The target was a RelE family toxin from a Lactobacillaceae toxin-antitoxin system.

Target sequence: MEVNFYQAGCKNFFKKHVQQTDLIKSRITAAIDQERLTGMSKVKLASRHRVNGCPVYEFRLNLGKIGSARLAFTVANEQATVYFISSKLQKSSFSHDVERIIEKIC

Starting nanobody (VHH), numbered sequentially along the chain: QLQLVESGGGLVQAGGSLRLSCTASGSASIMGWFRQGPGKEREFVAYIRADGSSTYYADSVKGRFTISRDNAKNTLYLQMNSLKSEDTAVYYCAAPIYGVPPGSVWGKGTRVTVSS

A model of the two together, with the target as the first chain:
């Protein structure tokens, strides 16, 4: 699967992990491929809103020594787009952050 | 619509080998194996992409199982070596369905029983 990263939602995360960018992207791609085999049946929605008619999914990914990240993404055919990645699991609502990012998308 | 049919399951002694097959009615970009043991949830085993070389394995089967595919025959394989009693399960072939929302198709499964 080809995975695209929406710059406005992802750049801050990748700036913190410049030397691990290829590893992180590879792990994200593998995780999304794995969830496609189940039709996203075990993956939660990040928002009630859709992007270009596609549901926005979210899951948490353990990146080992890098820590945990949560990401929001869409899947259409053989392409996925990651709209937001966050390394902080604090009291902030992930859905609110995702909705702020996707609101800027026409 | 895509259909998947598994075969090759059976009874095998611990330490033995078995090869599973999954014949698809058409092509798929990704195909994979899952299994469900007695009283357990279905778990991921392995997947392979259409290029036939991009593979991924669950930690529990790494080094013992090998996934492969023959794109000319639309057939997925799972070579299982050094079988353990913990490998006893119904094995399912799976593939994604194109669409929004995304879906998946599953075979009916093939039973593998590993005896001590």
């Amino acid at each position: 699967m080809e995975v695209n990263f929406y710059q406005a939602g992802c750049k801050n995360f990748f700036k913190k992990h410049v030397q691990q960018t290829d590893l992180i992207k590879s792990r994200i791609t593998a995780a999304i491929d794995q969830e496609r085999l189940t039709g996203m049946s075990k993956v939660k929605l990040a928002s009630r809103h859709r992007v270009n008619g596609c549901p926005v999914y979210e899951f948490r990914l353990n990146l080992g020594k890098i820590g945990s990240a949560r990401l929001a993404f869409t899947v259409a055919n053989e392409q996925a787009t990651v709209y937001f990645i966050s390394s902080k699991l604090q009291k902030s609502s992930f859905s609110h952050d995702v909705e702020r990012i996707i609101e800027k998308i026409c | 619509q895509l259909q998947l049919v598994e075969s090759g399951g059976g009874l095998v002694q611990a330490g033995g080998s078995l090869r599973l097959s999954c014949t698809a009615s058409g092509s798929a970009s990704i195909m994979g194996w899952f299994r469900q043991g007695p009283g357990k949830e279905r778990e991921f085993v392995a997947y392979i992409r259409a290029d036939g070389s991009s593979t991924y394995y669950a930690d529990s089967v790494k080094g013992r199982f090998t996934i492969s595919r023959d794109n000319a025959k639309n057939t997925l394989y799972l070579q299982m070596n050094s079988l353990k009693s913990e490998d006893t399960a119904v094995y399912y072939c799976a593939a994604p369905i194109y669409g929004v929302p995304p879906g998946s198709v599953w075979g009916k499964g093939t039973r593998v029983t590993v005896s001590s």

All structures and changes in binding described here were predicted by computation, and none was measured.

## Round 1: Pro102 and Gly103

The binder with Pro102 to Gly and Gly103 to Leu was predicted to bind more weakly than the starting design, the first incumbent. Pro102 had rested against target Met40 and Tyr57, while Gly103 had grazed target Arg36 and Gly39. The variant could not be placed reliably. Losing the proline ring or crowding its neighbour could each have been responsible.

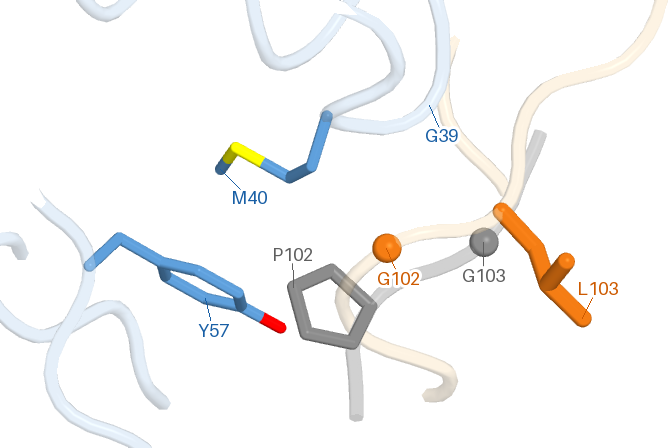
Pro102 to Gly and Gly103 to Leu, with old side chains in gray, new ones in orange, and target Gly39, Met40 and Tyr57 in blue. Only one of the repeated predictions is pictured each time, with dashes for its possible hydrogen bonds; the text follows the consensus of the predictions, so the two can differ.

## Round 2: Pro96 and Ser104

Pro96 to Ala with Ser104 to Pro was a predicted regression from the incumbent. Pro96 had lain against target Arg36, and Ser104 had touched target Thr38 and hydrogen-bonded to the backbone of target Leu37. No dependable complex emerged. Proline has neither a hydroxyl nor a backbone NH, so it probably could not replace the serine as a donor.

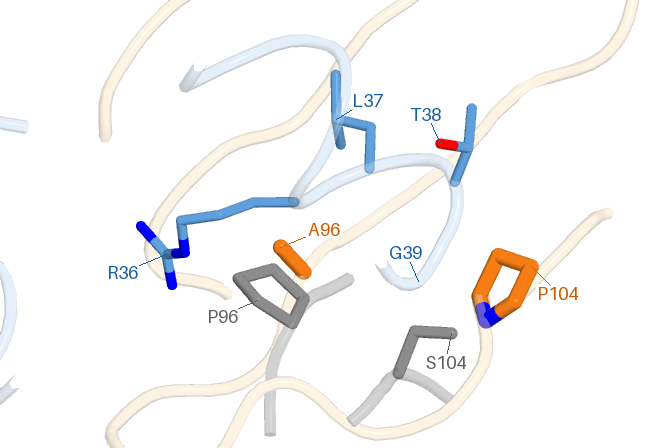
Pro96 to Ala and Ser104 to Pro beside target Arg36, Leu37, Thr38 and Gly39.

## Round 3: Val100 and Pro102

When the binder carried Val100 to Gly and Pro102 to Gly, its predicted affinity fell. Val100 had met target Cys54, and Pro102 target Met40 and Tyr57. The new binding mode was uncertain, but the glycines removed nonpolar surface and may also have made the loop costlier to order.

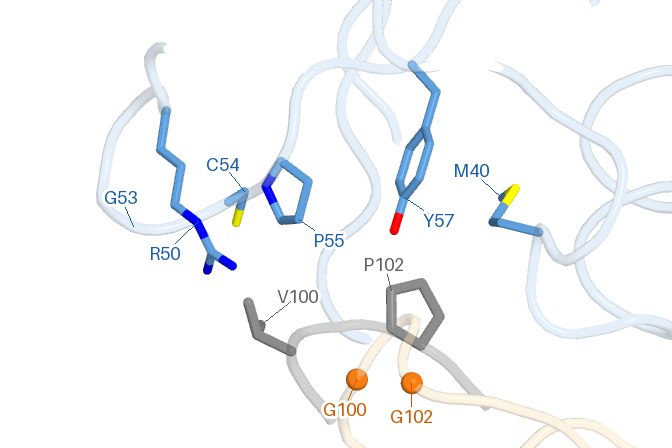
Val100 to Gly and Pro102 to Gly, laid onto the earlier pose, near target Met40, Cys54 and Tyr57.

## Round 4: Pro96 and Gly103

The substitutions Pro96 to Asp and Gly103 to Pro severely compromised predicted affinity. An aspartate might have been expected to pair with target Arg36, which Pro96 had touched, but no trustworthy arrangement was found. Burying a charge, or forcing proline on a backbone suited to glycine, may have outweighed any attraction.

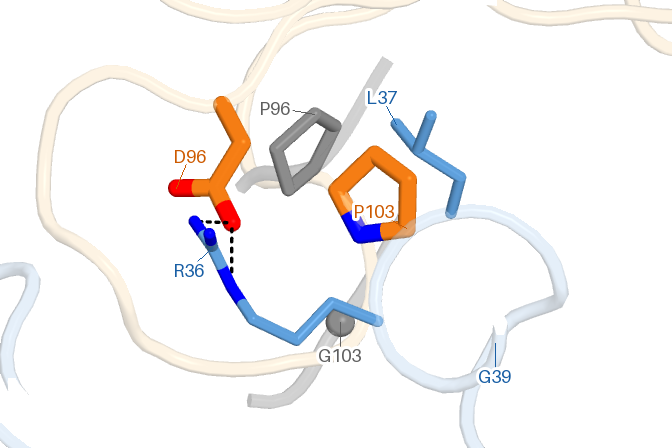
Pro96 to Asp and Gly103 to Pro with target Arg36, Leu37 and Gly39.

## Round 5: Gly103 and Ser104

With Gly103 to Ser and Ser104 to Gly, the modelled association seemed to deteriorate. The exchange shifted the serine away from the position where it had bonded to the backbone of target Leu37. The variant's contacts remained unresolved, though the result suggested that a hydroxyl next door was no substitute.

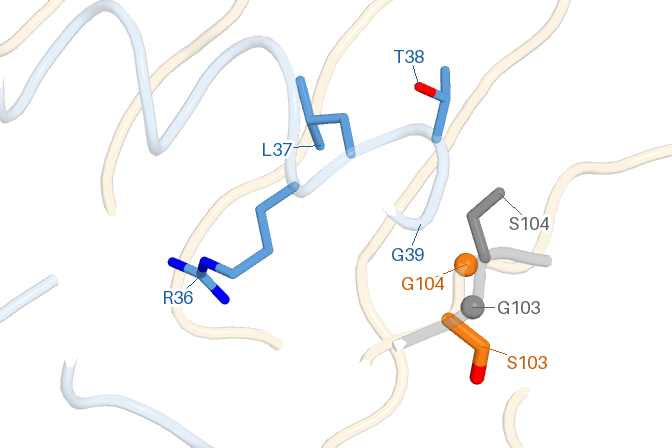
Gly103 to Ser and Ser104 to Gly alongside target Arg36 through Gly39.

## Round 6: Ser29 and Pro96

Ser29 to Glu with Pro96 to Ala was flagged by the prediction as probably tighter, and this design became the incumbent. Ser29 had hydrogen-bonded to target Arg36 and Glu78. Glu29 formed a salt bridge with target Arg36 and a hydrogen bond to the backbone of target Met1, although it approached the like charge of target Asp33. Ala96 kept proline's contact with target Arg36.

Elsewhere, binder Tyr98 reached target Asn77, Pro102 reached target Val75, and Ser104 shifted its packing from target Thr38 to Leu37. The salt bridge was a plausible source of the gain, but neither substitution was tested alone.

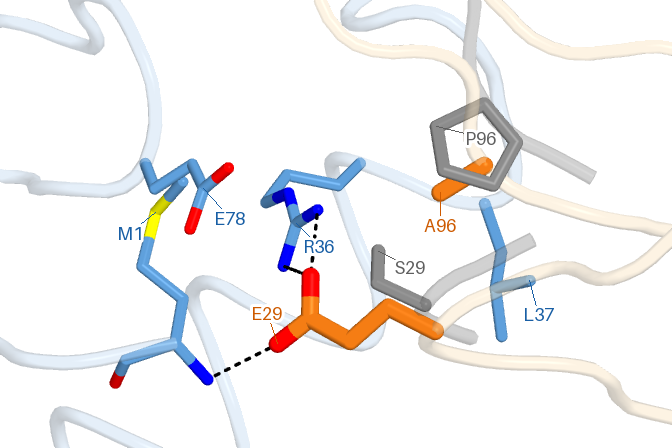
Ser29 to Glu and Pro96 to Ala among target Met1, Arg36, Leu37 and Glu78.

## Round 7: Ile30 and Ala96

The binder with Ile30 to Leu and Ala96 to Leu was predicted to be far weaker than the incumbent. Ile30 had sat against target Asp33 and Leu37, and Ala96 against target Arg36. The variant found no convincing position. Since position 96 had accommodated proline and alanine, leucine may have been too bulky there.

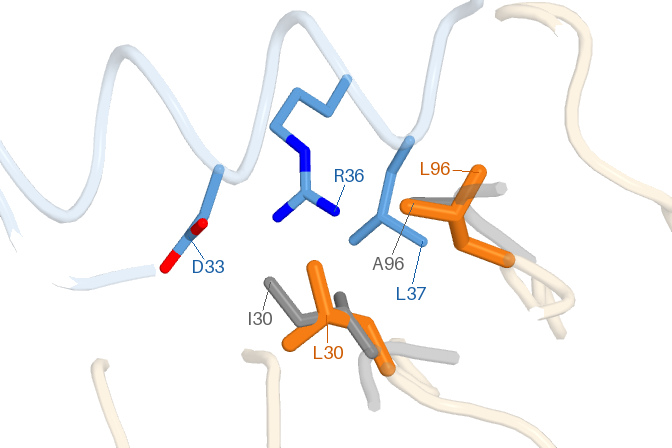
Ile30 to Leu and Ala96 to Leu near target Asp33, Arg36 and Leu37.

## Round 8: Gly32 and Tyr47

Gly32 to Trp with Tyr47 to Lys was a large predicted regression. Tyr47 had covered Ala30, Asp33, Gln34 and Leu37 on the target helix and hydrogen-bonded to Asp33, while Gly32 lay just within reach of target Leu37. The new geometry was unclear. Lysine would lack the broad aromatic face, and tryptophan probably needed more room than glycine had left.

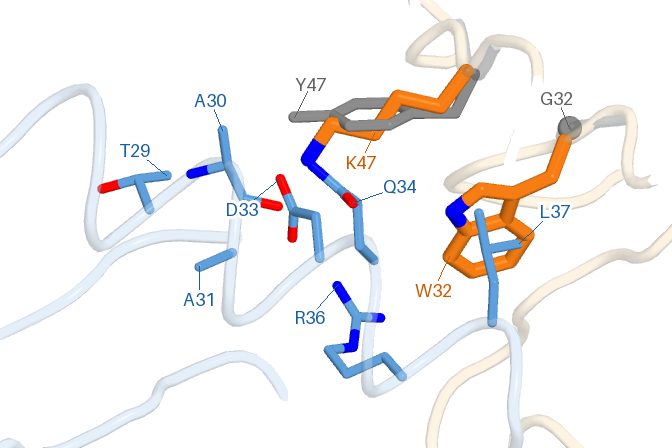
Gly32 to Trp and Tyr47 to Lys, superimposed on the earlier pose, by target Ala30, Asp33, Gln34 and Leu37.

## Round 9: Glu29 and Arg49

When the binder carried Glu29 to Pro and Arg49 to Tyr, its predicted affinity rose, and both substitutions were kept. The salt bridges from Glu29 to target Arg36 and from Arg49 to target Asp33 disappeared, as did the contact of binder Tyr98 with target Asn77. Pro29 leaned on target Glu78. Tyr49 lay against target Asp33, hydrogen-bonded to it, and took over the bond to the backbone of target Met1.

Exposed salt bridges often yield little, because water competes for the charges. Trading them for packing and neutral hydrogen bonds, while removing a carboxylate from beside target Asp33, may explain the result.

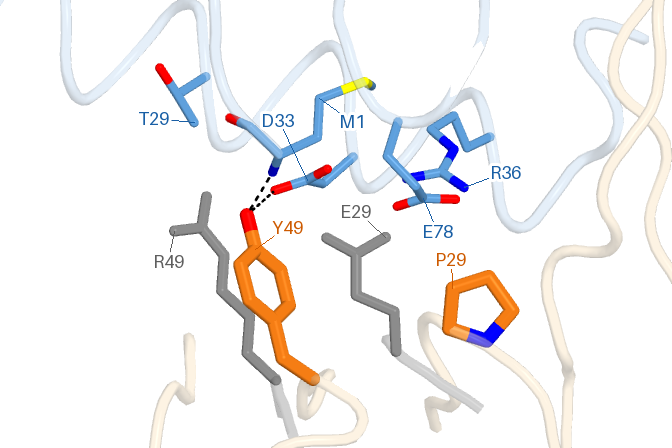
Glu29 to Pro and Arg49 to Tyr with target Met1, Asp33, Arg36 and Glu78.

## Round 10: Val100 and Ser104

The substitutions Val100 to Thr and Ser104 to Thr sharply reduced computed affinity. Thr100 only skimmed target Cys54 and Pro55, whereas valine had fitted against Cys54. Thr104 retained serine's bonds to the backbone of target Leu37 and Gly39, added one to that of Arg36, and touched target Thr38. Binder Pro102 also met target Arg36. Polarity at position 100 may have hurt, but the contacts did not explain so large a loss.

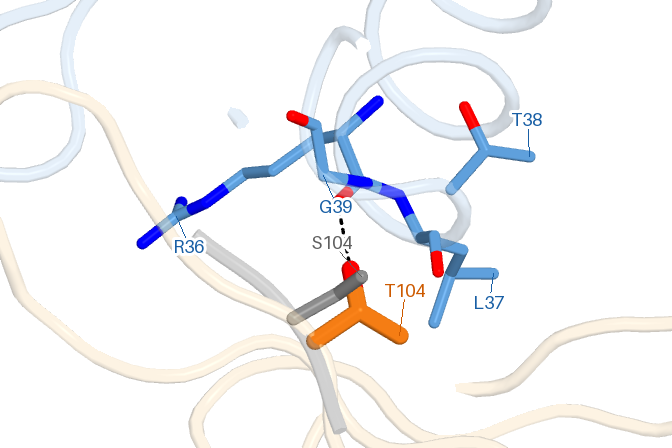
Ser104 to Thr beside target Arg36, Leu37, Thr38 and Gly39.

## Round 11: Tyr49 and Ser104

With Tyr49 to Arg and Ser104 to Pro, the modelled association deteriorated greatly. No reliable structure resulted. The pair removed the tyrosine linking target Met1 and Asp33 and the serine bonded to target Leu37 and Gly39, so separate parts of the interface were probably weakened at once.

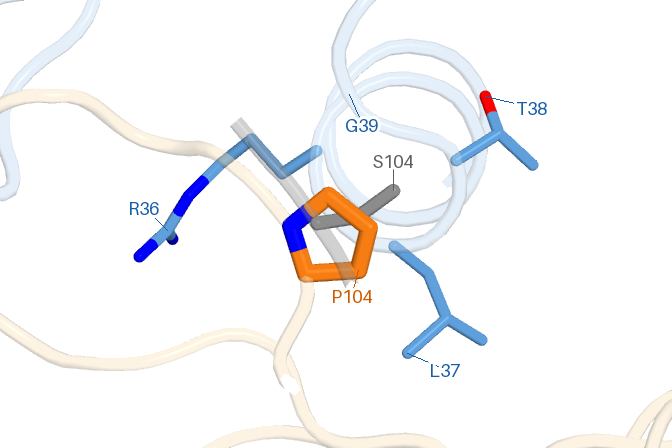
Ser104 to Pro next to target Arg36 through Gly39.

## Round 12: Gly32 and Tyr47

Gly32 to Trp with Tyr47 to Trp was flagged as far looser in predicted binding. Its placement on the target was doubtful. Keeping an aromatic ring at position 47 did not rescue a design containing Trp32, which was consistent with crowding near target Leu37, although the tyrosine hydroxyl was also lost.

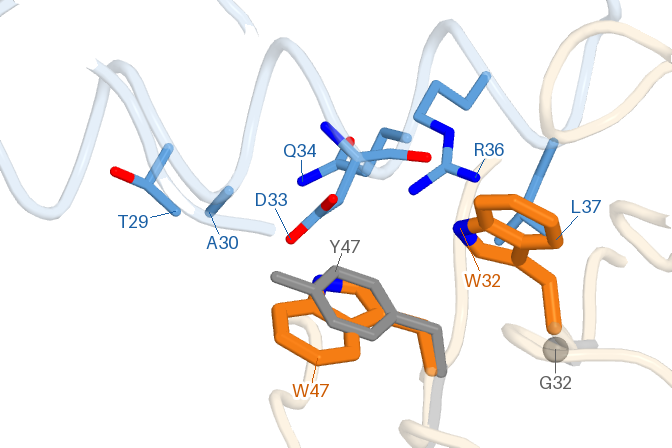
Gly32 to Trp and Tyr47 to Trp, laid onto the earlier pose, near target Ala30, Asp33, Gln34 and Leu37.

## Round 13: Pro29 and Pro102

The binder with Pro29 to His and Pro102 to Asn was predicted to be comparable to the incumbent, which was retained. His29 gave up target Glu78 and found no lasting partner. Asn102 kept target Met40 but lost Tyr57 and Val75. New hydrogen bonds from the binder backbone may have compensated: Ile97 and Pro101 engaged target Arg36, and Gly99 engaged target Glu78.

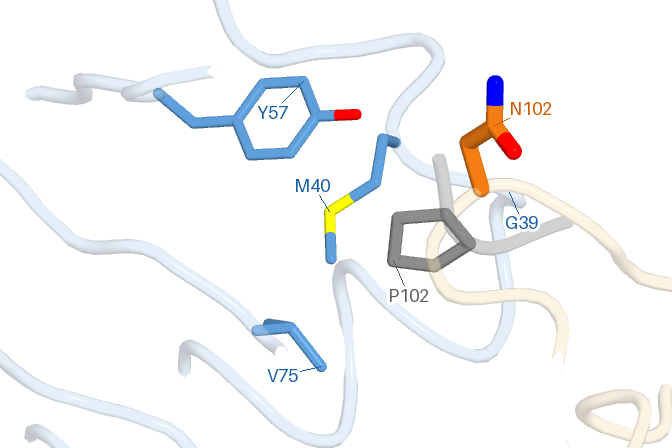
Pro102 to Asn among target Gly39, Met40, Tyr57 and Val75.

## Round 14: Ile30 and Tyr98

Ile30 to Leu with Tyr98 to Gly was a predicted improvement and became the incumbent. Leu30 preserved the contacts with target Asp33 and Leu37 and added Arg36, perhaps because leucine branches farther from the backbone. Gly98 made no persistent contact, so tyrosine's contact with target Glu78 appeared dispensable. Either substitution could have supplied the gain, but the acceptance of Leu30 pointed to Leu96 as the likelier liability in round 7.

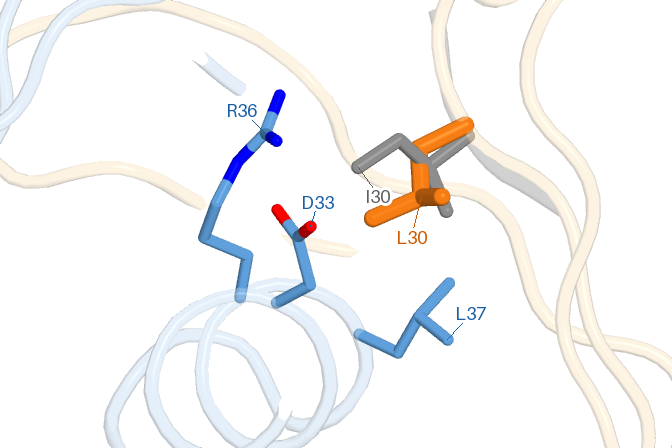
Ile30 to Leu against target Asp33, Arg36 and Leu37.

## Round 15: Gly103 and Ser104

When the binder carried Gly103 to Asn and Ser104 to Leu, its predicted affinity fell steeply. The complex could not be modelled with confidence. Leucine could not reproduce a hydroxyl's bonding to the target backbone around Leu37 and Gly39, and the larger side chains may have obstructed a close approach.

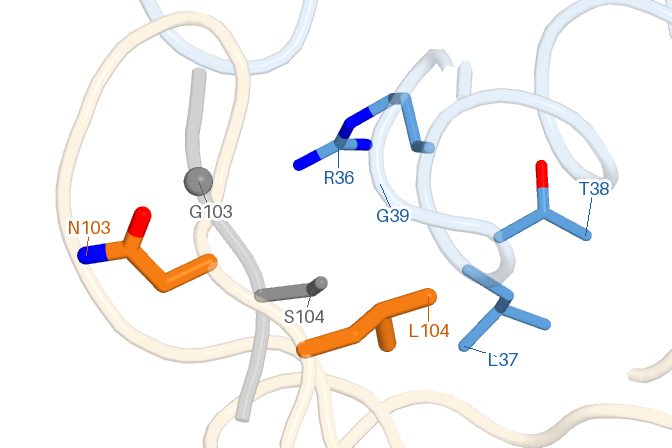
Gly103 to Asn and Ser104 to Leu by target Arg36, Leu37, Thr38 and Gly39.

## Round 16: Pro29 and Leu30

The substitutions Pro29 to Ser and Leu30 to Ile, both returns to starting residues, compromised predicted affinity. Ser29 recovered its hydrogen bonds to target Arg36 and Glu78, while Ile30 fell short of target Arg36. The backbone of binder Arg42 also bonded to target Lys42. The added polar contacts were apparently worth less than the fit of proline and leucine together.

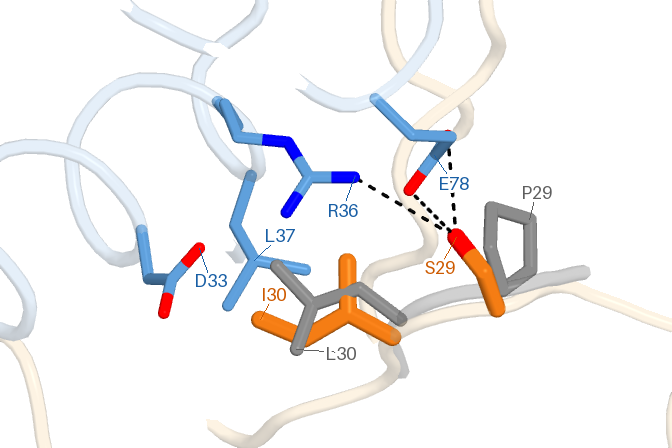
Pro29 to Ser and Leu30 to Ile with target Asp33, Arg36, Leu37 and Glu78.

## Round 17: Tyr47 and Ser104

With Tyr47 to Trp and Ser104 to Gly, the modelled association seemed to deteriorate severely. Trp47 covered the same helical residues as tyrosine but made no hydrogen bond to target Asp33. Gly104 merely brushed target Leu37 through Gly39, without serine's bonds. Binder Pro102 also lost target Tyr57, and Trp106 lost a bond to the backbone of target Leu37, suggesting that the disturbance had spread along the loop.

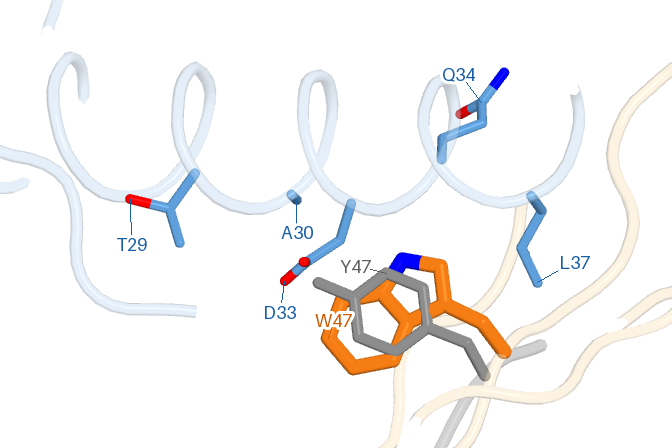
Tyr47 to Trp over target Ala30, Asp33, Gln34 and Leu37.

## Round 18: Tyr49 and Ala95

Tyr49 to Leu with Ala95 to Ser was flagged by the prediction as probably looser than the incumbent. Leu49 scarcely reached target Met1 and Asp33, where tyrosine had supplied both packing and hydrogen bonds. Ser95, like alanine, made only glancing contact with target Leu37, and binder Trp106 lost its bond to that residue's backbone. Nonpolar bulk alone seemed insufficient at position 49.

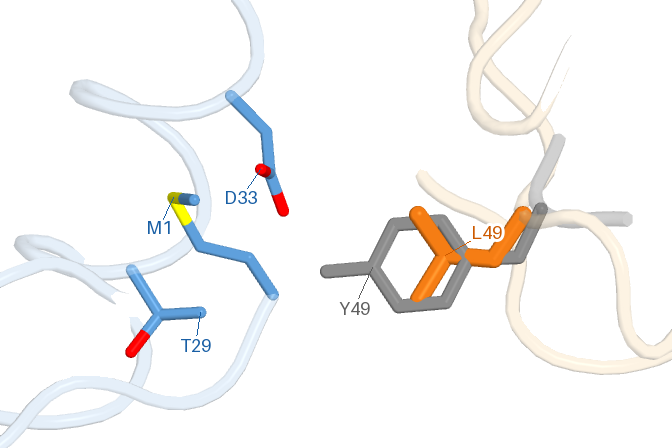
Tyr49 to Leu near target Met1, Thr29 and Asp33.

## Round 19: Tyr49 and Pro102

The binder with Tyr49 to Arg and Pro102 to Ala was predicted to be far weaker than the incumbent. Arg49 restored the salt bridge to target Asp33 but abandoned Met1. Ala102 lost target Met40 and Tyr57 and only grazed Gly39 and Val75. A new contact between binder Pro101 and target Pro55 evidently did not make up the difference.

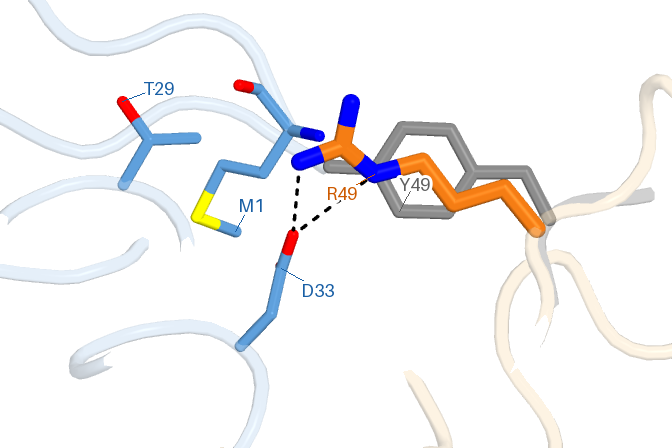
Tyr49 to Arg beside target Met1, Thr29 and Asp33.

## The resulting design

The best design was that of round 14, which differed from the start by Ser29 to Pro, Ile30 to Leu, Arg49 to Tyr, Pro96 to Ala and Tyr98 to Gly. It was predicted to bind far better than the starting nanobody, with moderate confidence in the modelled interface.

Final sequence: QLQLVESGGGLVQAGGSLRLSCTASGSAPLMGWFRQGPGKEREFVAYIYADGSSTYYADSVKGRFTISRDNAKNTLYLQMNSLKSEDTAVYYCAAAIGGVPPGSVWGKGTRVTVSS

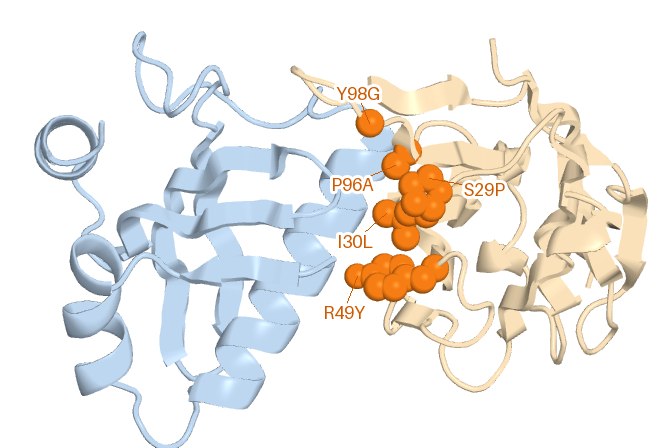
The whole final complex, with the target in pale blue, the binder in pale orange and the side chains that differ from the start as orange spheres.

## What the predictions favored

The predictions favored a binder that covered the target helix from Ala30 to Thr38 with nonpolar and aromatic side chains. Binder Leu30, Phe34 and Tyr47 gathered around target Leu37, flanked by binder Phe44, Tyr56 and Trp106. Target Asp33 was best served by tyrosines at binder positions 47 and 49, which combined packing with hydrogen bonding, while Pro29 met target Glu78.

In the binder's long loop, the preferred designs had a compact residue at 96, valine at 100 against target Cys54, glycine at 103, and serine at 104 bonded to the target backbone. Proline at 102 fitted target Met40, Tyr57 and Val75, although asparagine was tolerated alongside His29.

The predictions disfavored designs with bulk at binder positions 32 or 96, aspartate at 96, glycine or alanine at 102, or any tested replacement of Tyr47, Tyr49, Val100, Gly103 or Ser104. Because substitutions always came in pairs, these preferences were inferences. Taken together, they favored close fit and well-placed hydroxyls over additional charge pairs.